# Design review: a minibinder against an Enterobacteriaceae antirestriction protein

The target was an antirestriction protein from Enterobacteriaceae, possibly a single domain of it.

Target sequence: TERYAQTDTRRFTGMDFIMTNSLPMSSDLSLNTPLVATRFDGENQYPFLLWLYGAEYMFIADKVTRQFMGRMCDAYKPGTQWIAYKVGESSGFMVPETHEIMYLEWGLNYFNANVSPEAAGIIVTLFAMQWCFERTCKNGEDDMGEKIVAAMDELKRYAGTLSESRRIFEAID

Starting binder sequence: MKRRKPTPEELEKLAELHKAFVKIINNGDLSDDRSDELFEKIVEAFEENPDYAELIEGISKALEKA

Backbone model:
């Protein structure tokens, strides 16, 4: 896990962005700022979950994340500890604390692959974020939904920089 | 259902409940069926209790049964 916690915290101050002419977008995007994953330090995960998902979703997102891991990975052991990582200003993910390559299966998109624990964690976090986003839509919780979409977008940007990017995006497609 | 931001006191109580929740679901003796039942009770508590005092009590009751 230490290799994932090593970060370059310097930020490029230049603002570059890609915009479509048909969509209004925030001018505060920083396409040249490197996204880094920084381990969240703490004896427990509630401050990370509260920060990422808010009070309404901190329990739900945590359970759904672990539930997706168990559904996708037959070898996953429920007592496994998890490590939280912050990504950028508004996103993050959780990783099961194991040294072993994880074989994931997801029948809905015919995905199966061996991945690192980091990639597995990102995949199940994105699934949980999608699940939570859909619930915010059902419940009319627009502010929380926008927060979760922003977190998903930022986590996907981080995932795009990884050597396992292709497998991560195949899993969530 | 739109819920106001919790006060610092309400956050502290929710945080303690979350610690208990994590200990329960990380317990290797808890079956998948029991874990799913706990999750359903947690979701139910959020859906049925817009007031934080009632929400906290609902979560606490769900955890005590686990």
């Amino acid at each position: 896990t230490e290799r994932y916690a090593q970060t370059d915290t310097r930020r490029f101050t230049g603002m570059d962005f890609i915009m479509t002419n048909s969509l209004p977008m925030s001018s505060d995007l920083s396409l040249n700022t490197p996204l880094v994953a920084t381990r969240f330090d703490g004896e427990n995960q509630y401050p990370f979950l509260l920060w990422l998902y808010g009070a309404e979703y901190m329990f739900i997102a945590d359970k759904v994340t672990r539930q997706f891991m168990g559904r996708m990975c037959d070898a996953y052991k429920p007592g496994t500890q998890w490590i939280a990582y912050k990504v950028g200003e508004s996103s993050g993910f959780m990783v099961p604390e194991t040294h072993e390559i994880m074989y994931l299966e997801w029948g809905l998109n015919y995905f199966n692959a061996n991945v690192s624990p980091e990639a597995a964690g990102i995949i199940v976090t994105l699934f949980a974020m999608q699940w939570c986003f859909e619930r915010t839509c059902k419940n009319g919780e627009d502010d929380m939904g926008e927060k979760i979409v922003a977190a998903m977008d930022e986590l996907k940007r981080y995932a795009g920089t990884l050597s396992e990017s292709r497998r991560i995006f195949e899993a969530i497609d | 259902m739109k819920r106001r931001k919790p006060t610092p006191e309400e956050l502290e109580k929710l945080a303690e409940l979350h610690k208990a929740f994590v200990k329960i679901i990380n317990n290797g003796d808890l079956s998948d069926d029991r874990s799913d039942e706990l999750f359903e009770k947690i979701v139910e508590a959020f859906e049925e209790n817009p007031d934080y005092a009632e929400l906290i009590e609902g979560i606490s009751k769900a955890l005590e049964k686990a």

Every structure and outcome here was computed, and none was measured in the lab.

## Step 1: H18M and D36Y

His18, in the binder's first helix, lay against the target's Gln45, Tyr46, Leu49, Met58 and Phe59 and hydrogen-bonded to its Asp62. Binder Asp36, in the second helix, only grazed target Lys63 and Gln67. With H18M and D36Y, the variant was predicted to bind far more weakly than the starting design, which remained the working design.

No reliable pose emerged. Methionine cannot reproduce histidine's hydrogen bond, a plausible cost, although D36Y may also have contributed.

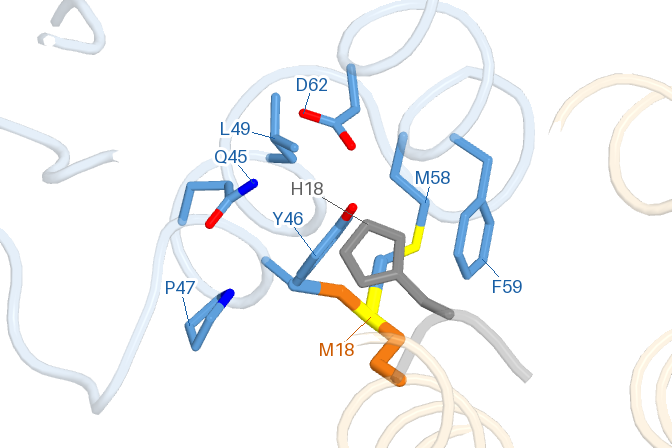
H18M beside target Tyr46, Met58, Phe59 and Asp62, with the old side chain gray, the new one orange and target residues blue. Here and below, any dashes link polar atoms that lie close in one sampled model; some don't hold up in repeat predictions, and the text doesn't count them.

## Step 2: N26Y and I42M

The binder's Asn26 hydrogen-bonded to target Arg66, and its Ile42 rested on target Phe59. In the modelled complex, the N26Y and I42M variant bound less favorably than the working design, and it was dropped.

Its placement was uncertain. A bulky ring may have disrupted the hydrogen bond, or flexible methionine may have supported Phe59 less well.

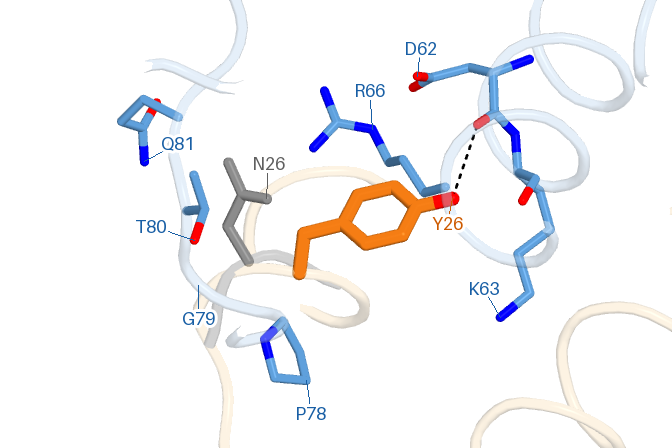
N26Y near target Lys63, Arg66 and the loop from Pro78 to Gln81.

## Step 3: L14I and H18F

Binder Leu14 brushed the target's Met58 and Phe59, one helical turn from His18 and its hydrogen bond to target Asp62. Assessed against the target, L14I with H18F showed a large loss in predicted affinity and was not kept.

There was no dependable pose to inspect. Phenylalanine retains a ring but no polar atoms, so both replacements of His18 had removed Asp62's partner. This suggested that the hydrogen bond mattered, though each came with a second change.

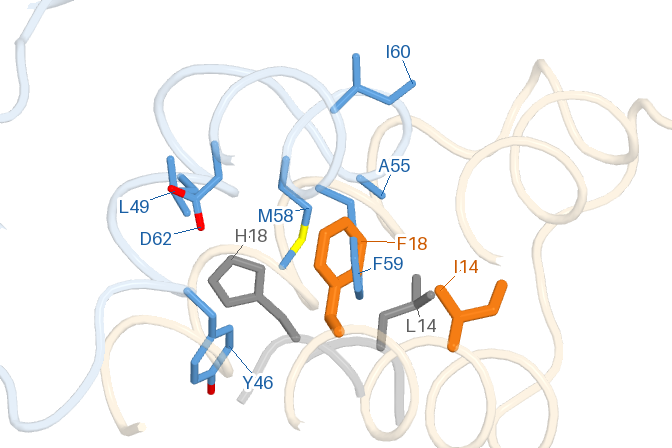
H18F and L14I, laid onto the earlier design's pose, near target Tyr46, Met58, Phe59 and Asp62.

## Step 4: A15L

Ala15, in the binder's first helix, sat against target Tyr46. Upon A15L, the complex was predicted to form less readily, so alanine stayed.

The variant could not be placed with confidence. The likeliest explanation was crowding, with too little room for leucine between the helix and the target's ring.

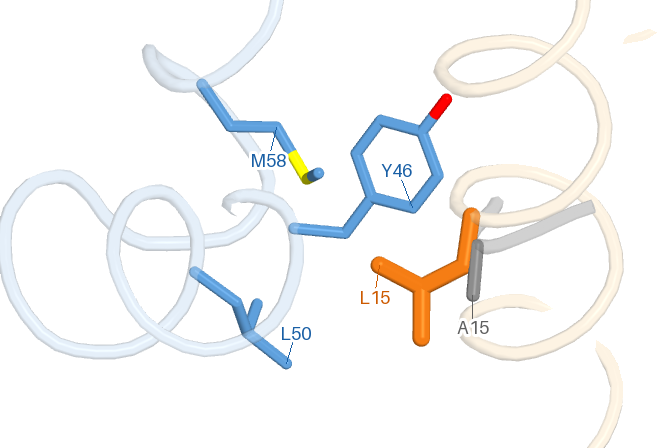
A15L beside target Tyr46, Leu50 and Met58.

## Step 5: R3L and Y52D

Arg3, in the binder's N-terminal loop, formed a salt bridge with target Glu56. Tyr52, in its third helix, lightly touched target Ala55. With R3L and Y52D, predicted binding went sharply downward, and the pair was discarded.

No trustworthy pose was found. Together the changes removed a positive charge and added a negative one near Glu56, which probably suited that acidic site poorly.

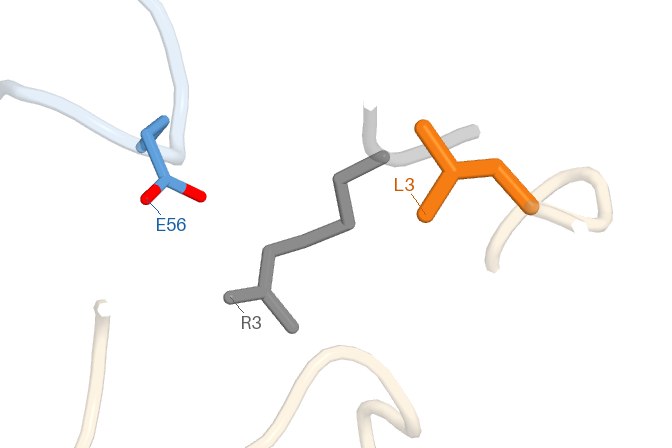
R3L, laid onto the earlier design's pose, beside target Glu56.

## Step 6: A15L and K19D

Binder Ala15 contacted target Tyr46, while binder Lys19, a turn further along, just reached target Asn44. Applied together, A15L and K19D yielded a looser predicted binder and were set aside.

The pose was again unresolved. A15L alone had fared similarly, so this step revealed little about the charge reversal at position 19.

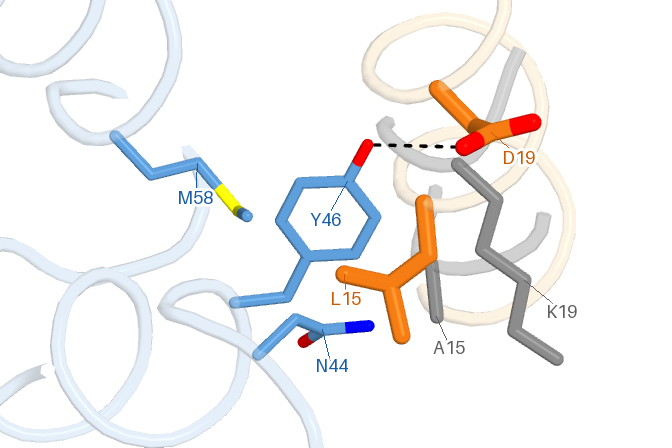
A15L and K19D near target Asn44, Tyr46 and Met58.

## Step 7: V43M

Val43, in the binder's second helix, made only glancing contact with target Ile60 and Arg135. The V43M variant was predicted to bind more tightly and became the working design.

Met43 settled against Ile60, and binder Tyr52 gained contact with target Ala55 and a hydrogen bond to target Glu56. The longer nonpolar side chain probably filled space that valine could not reach.

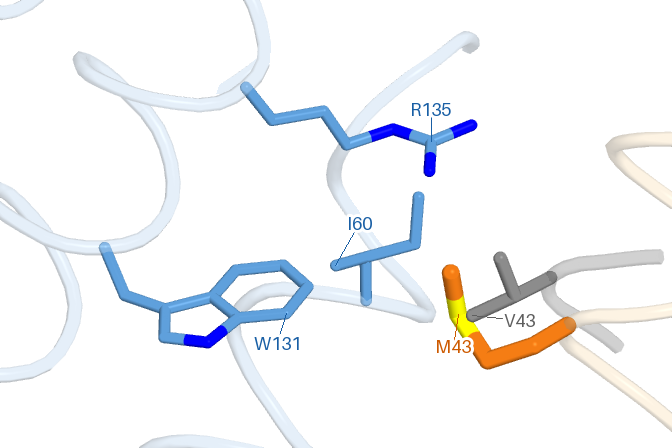
V43M among target Ile60, Trp131 and Arg135.

## Step 8: F46Y

Phe46, also in the binder's second helix, leaned on target Glu56 and Ile60. In the model, the F46Y variant bound more favorably than the working design and replaced it.

The binder's new Tyr46 stayed against Glu56 and hydrogen-bonded to the backbone of target Ala55. Tyrosine differs from phenylalanine by just a hydroxyl, so that added polar anchor was the likely source of the gain.

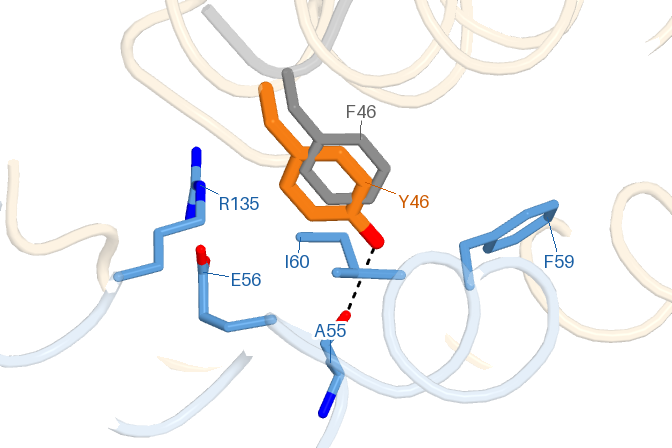
F46Y near target Ala55, Glu56, Phe59 and Ile60.

## Step 9: L11D and K19N

The binder's Leu11 lay on target Leu50 and made a backbone hydrogen bond to target Tyr46. Its Lys19 now rested on target Asn44. The variant carrying L11D and K19N showed a large loss in computed affinity and was rejected.

Asn19 kept the Asn44 contact, but Asp11 hardly touched either of leucine's partners. Binder Leu14 gained contact with target Tyr46, while binder Met43 and Tyr52 lost their links to target Arg135 and Glu56, respectively. A charge facing nonpolar Leu50 was the more probable cause, though it was not tested alone.

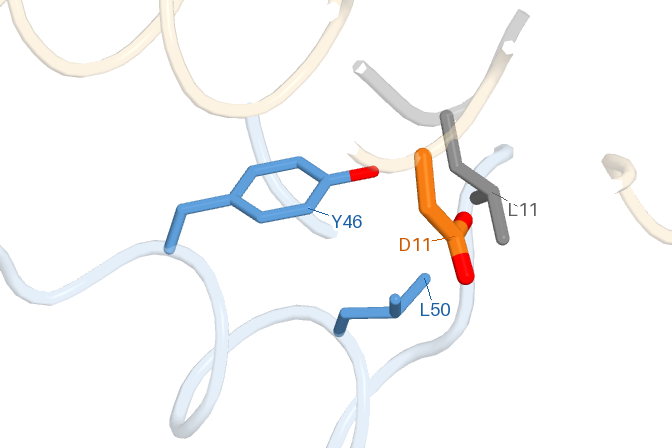
L11D beside target Tyr46 and Leu50.

## Step 10: E47D

Glu47, in the binder's second helix, formed a salt bridge with target Arg135. Upon E47D, the complex was predicted to form about as readily as before, and the working design kept glutamate.

Asp47 preserved the bridge, and binder Met43 picked up contact with target Trp131. Arginine's long, flexible side chain could apparently accommodate either acid.

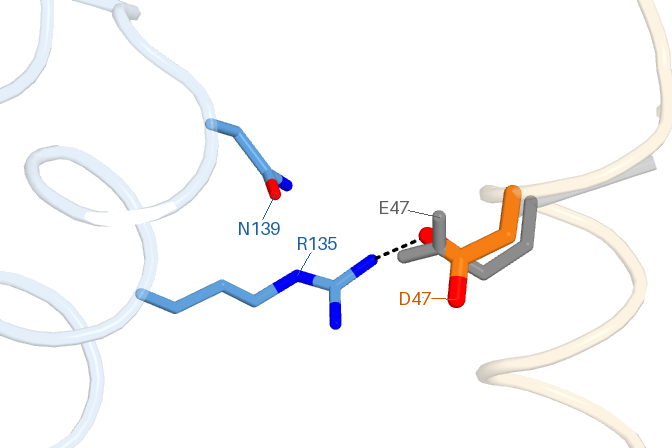
E47D near target Arg135 and Asn139.

## Step 11: A15I and K19H

Binder Ala15 and Lys19 sat against target Tyr46 and Asn44, respectively. With A15I and K19H, predicted binding fell steeply, and neither change was carried forward.

The prediction gave no firm pose. Isoleucine, like leucine, may have been too large for position 15, but the effect of K19H could not be separated out.

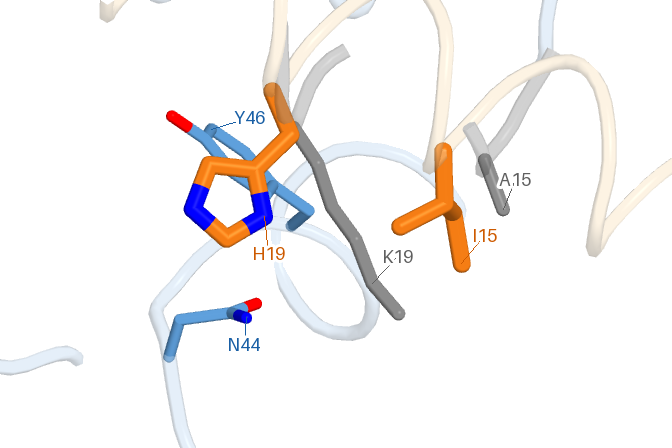
K19H and A15I beside target Asn44 and Tyr46.

## Step 12: P6L and F21L

Pro6, in the binder's opening loop, skimmed target Ala55. Phe21, in its first helix, spanned target Phe59 and Lys63. P6L with F21L yielded a much looser predicted binder, so both original residues stayed.

Leu6 contacted Ala55, but Leu21 reached only Phe59. Binder Leu17 gained contact with target Phe59, as did binder Phe39 and Met43 with target Trp131. However, the binder's Arg3 and Asp36 lost salt bridges to target Glu56 and Lys63, and its Asn26 lost the hydrogen bond to target Arg66. The smaller side chain or the more flexible loop may have shifted the binder, and the new packing apparently did not compensate.

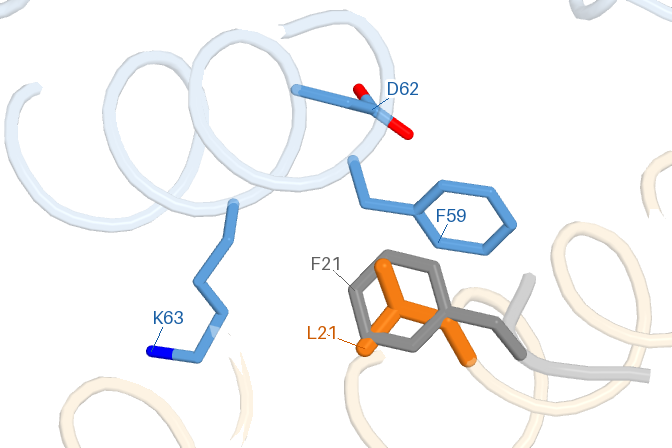
F21L near target Phe59, Asp62 and Lys63.

## Step 13: S35N and Y46K

Binder Ser35 grazed target Lys63, while binder Tyr46 lay on target Glu56 and hydrogen-bonded to the target's Ala55 backbone. The S35N and Y46K variant was predicted to bind far more weakly than the working design and was dropped.

Asn35 remained marginal, and binder Ile25 gained contact with Lys63. Lys46 still touched Glu56 and found a salt bridge with target Glu141, but lost the backbone bond. That bridge was probably a poor exchange for the ring and its hydroxyl, although S35N could have played a part.

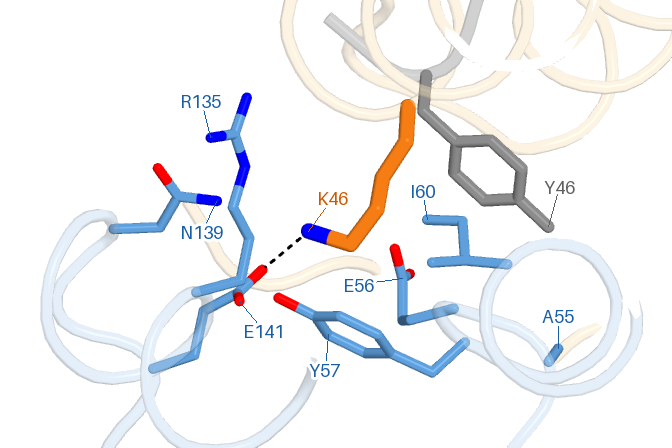
Y46K near target Ala55, Glu56, Ile60 and Glu141.

## Step 14: I25L and D32E

Ile25, in the binder's first helix, lay against target Arg66, and Asp32, in the second, brushed target Pro78. The modelled I25L and D32E variant bound more favorably and took over as the working design.

Leu25 reached both Lys63 and Arg66 on the target, whereas Glu32 made no lasting contact. Binder Leu17 replaced Ile42 against target Phe59, and binder Phe39 and Met43 met target Trp131. Leucine branches further from the backbone and may have better covered the hydrocarbon stems of the two basic residues, but neither change was isolated.

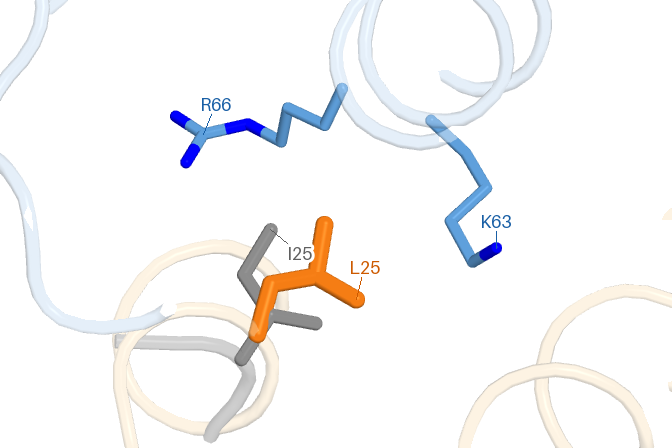
I25L beside target Lys63 and Arg66.

## Step 15: L25I and Y46F

The binder's Leu25 covered target Lys63 and Arg66. Its Tyr46 touched target Glu56 and Ile60 and bonded to the target's Ala55 backbone. Reverting both, through L25I and Y46F, brought a large loss in predicted affinity, so the working design stood.

Ile25 touched only Arg66, and Phe46 lay on Glu56 and target Phe59 without the hydrogen bond. Binder Ile42 returned to Phe59, while the contacts Leu17, Phe39 and Met43 had gained in step 14 vanished. Glu32 was still present, which suggested it could not sustain that arrangement alone.

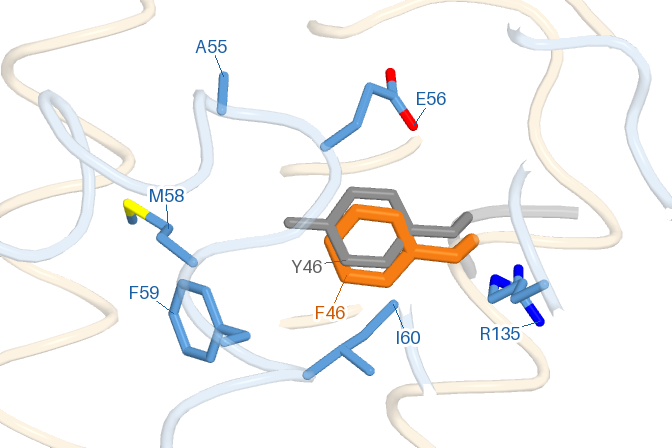
Y46F near target Ala55, Glu56, Phe59 and Ile60.

## Step 16: R3M and E47Q

Binder Arg3 and Glu47 formed salt bridges with target Glu56 and Arg135, respectively. Upon R3M and E47Q, the complex was predicted to form less readily, and the charged residues were retained.

Met3 lay against Glu56 with a backbone hydrogen bond, while Gln47 barely reached target Arg135 and Asn139. Binder Asn26 gained contact with target Gly79, and binder Tyr46 with target Ala55 and Phe59, but binder Tyr52 lost its bond to Glu56. Losing the charge pairs was the likely cost, in unknown shares.

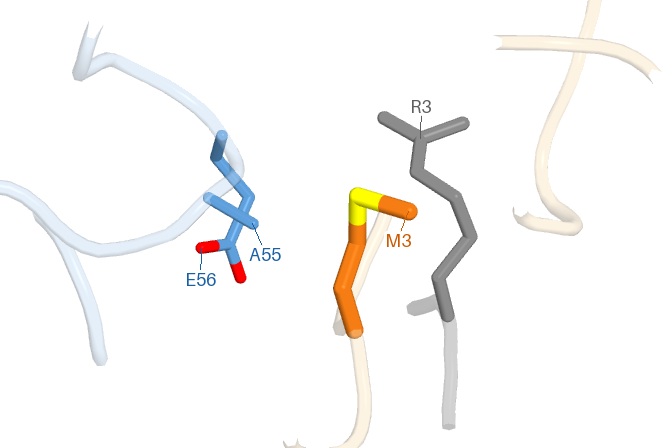
R3M near target Ala55 and Glu56, with the old binder laid onto the new pose.

## Step 17: A15V

Binder Ala15 still sat against target Tyr46. With A15V alone, predicted binding moved far downward, and the change was discarded.

Val15 lost that contact and only grazed target Leu50. Along the same helix, Leu17 left target Phe59, and Phe21 and Leu25 left target Lys63, while the binder's Ile42 and Tyr46 moved onto Phe59. Even this modest added bulk seemed to lever the first helix out of position.

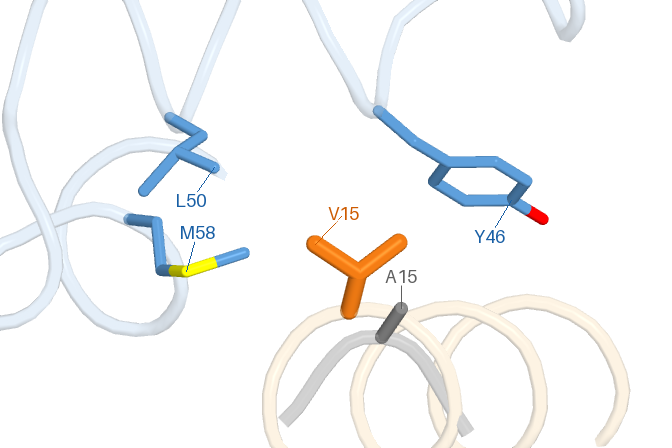
A15V beside target Tyr46, Leu50 and Met58.

## Step 18: E64K

Glu64, near the end of the binder's third helix, had no persistent contact with the target. E64K yielded a binder predicted to be roughly equivalent to the working design, and it was not adopted.

Lys64 found no partner either, so the position was probably too remote for its charge to matter.

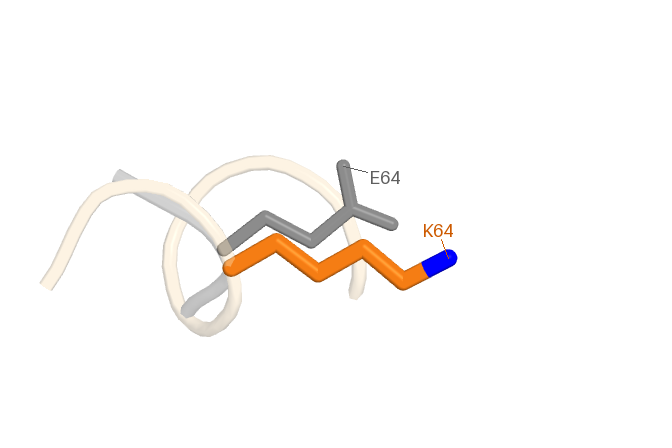
E64K, with no target residue close enough to be drawn.

## Step 19: A15G and S35K

Binder Ala15 rested on target Tyr46, and binder Ser35 lightly touched target Lys63. The A15G and S35K variant was predicted to bind more tightly and became the working design.

Gly15 only skimmed target Tyr46, and Lys35 only brushed target Lys63 and Pro78. Elsewhere, binder Lys19 met target Tyr46, Glu32 met Pro78 and Asp36 hydrogen-bonded to target Gln67, while binder Phe39 left target Trp131. Glycine may have let the first helix sit closer, consistent with the losses from larger residues there, but S35K could also have been responsible.

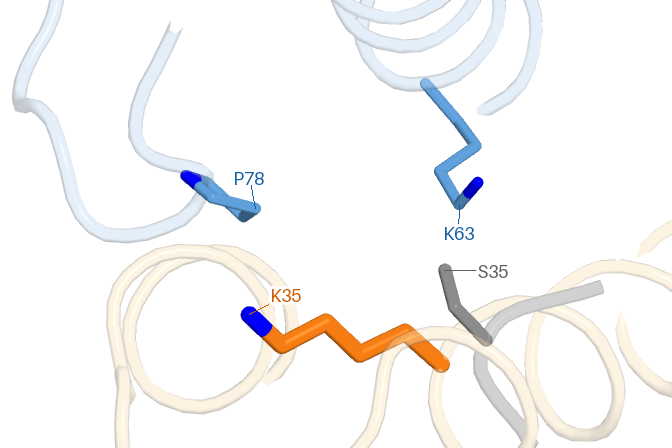
S35K near target Lys63 and Pro78.

## The best design

The design from step 19 was the best overall, carrying A15G, I25L, D32E, S35K, V43M and F46Y. Its interface was modelled with confidence, and it was predicted to bind far better than the starting design.

Final binder sequence: MKRRKPTPEELEKLGELHKAFVKILNNGDLSEDRKDELFEKIMEAYEENPDYAELIEGISKALEKA

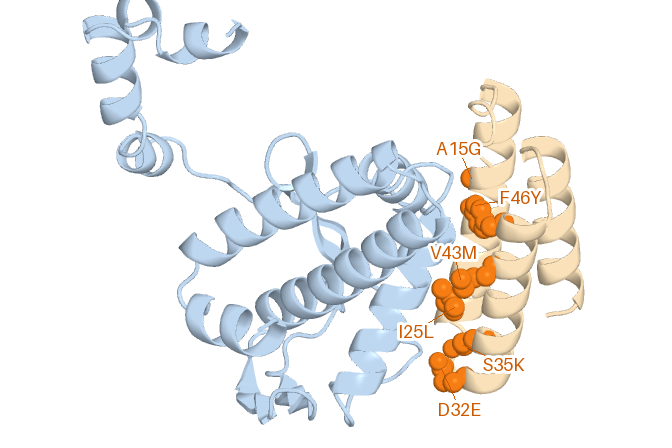
The whole final complex, with the target pale blue, the binder pale orange and side chains that differ from the start as orange spheres.

## What the predictions favored for this target

The predictions favored a nonpolar center around the target's Phe59, contacted by the binder's Leu17, His18, Phe21, Ile42, Tyr46 and Ile59. Beside it, binder Phe39 covered target Ile60, Lys63 and Val64, and binder Leu11 covered target Leu50. Methionine was preferred to valine at binder position 43, where it finally lay against target Trp131 and Arg135. Leucine at position 25 spanned target Lys63 and Arg66.

They also favored rings that could both pack and hydrogen-bond: tyrosine at binder position 46, directed at the target's Ala55 backbone, and, on less direct evidence, histidine at position 18, paired with target Asp62.

Around the rim, the favored design had complementary charges. Binder Lys2, Arg3, Asp36 and Glu47 paired with target Asp143, Glu56, Lys63 and Arg135, respectively, and either acid served at position 47. Binder Asn26 and Tyr52 added hydrogen bonds to target Arg66 and Glu56.

The clearest thing to avoid was any side chain larger than alanine at binder position 15, opposite the target's Tyr46. Paired changes also argued, less firmly, against an acid at position 11, a smaller residue at 21, lysine at 46 and neutralizing the rim's salt bridges.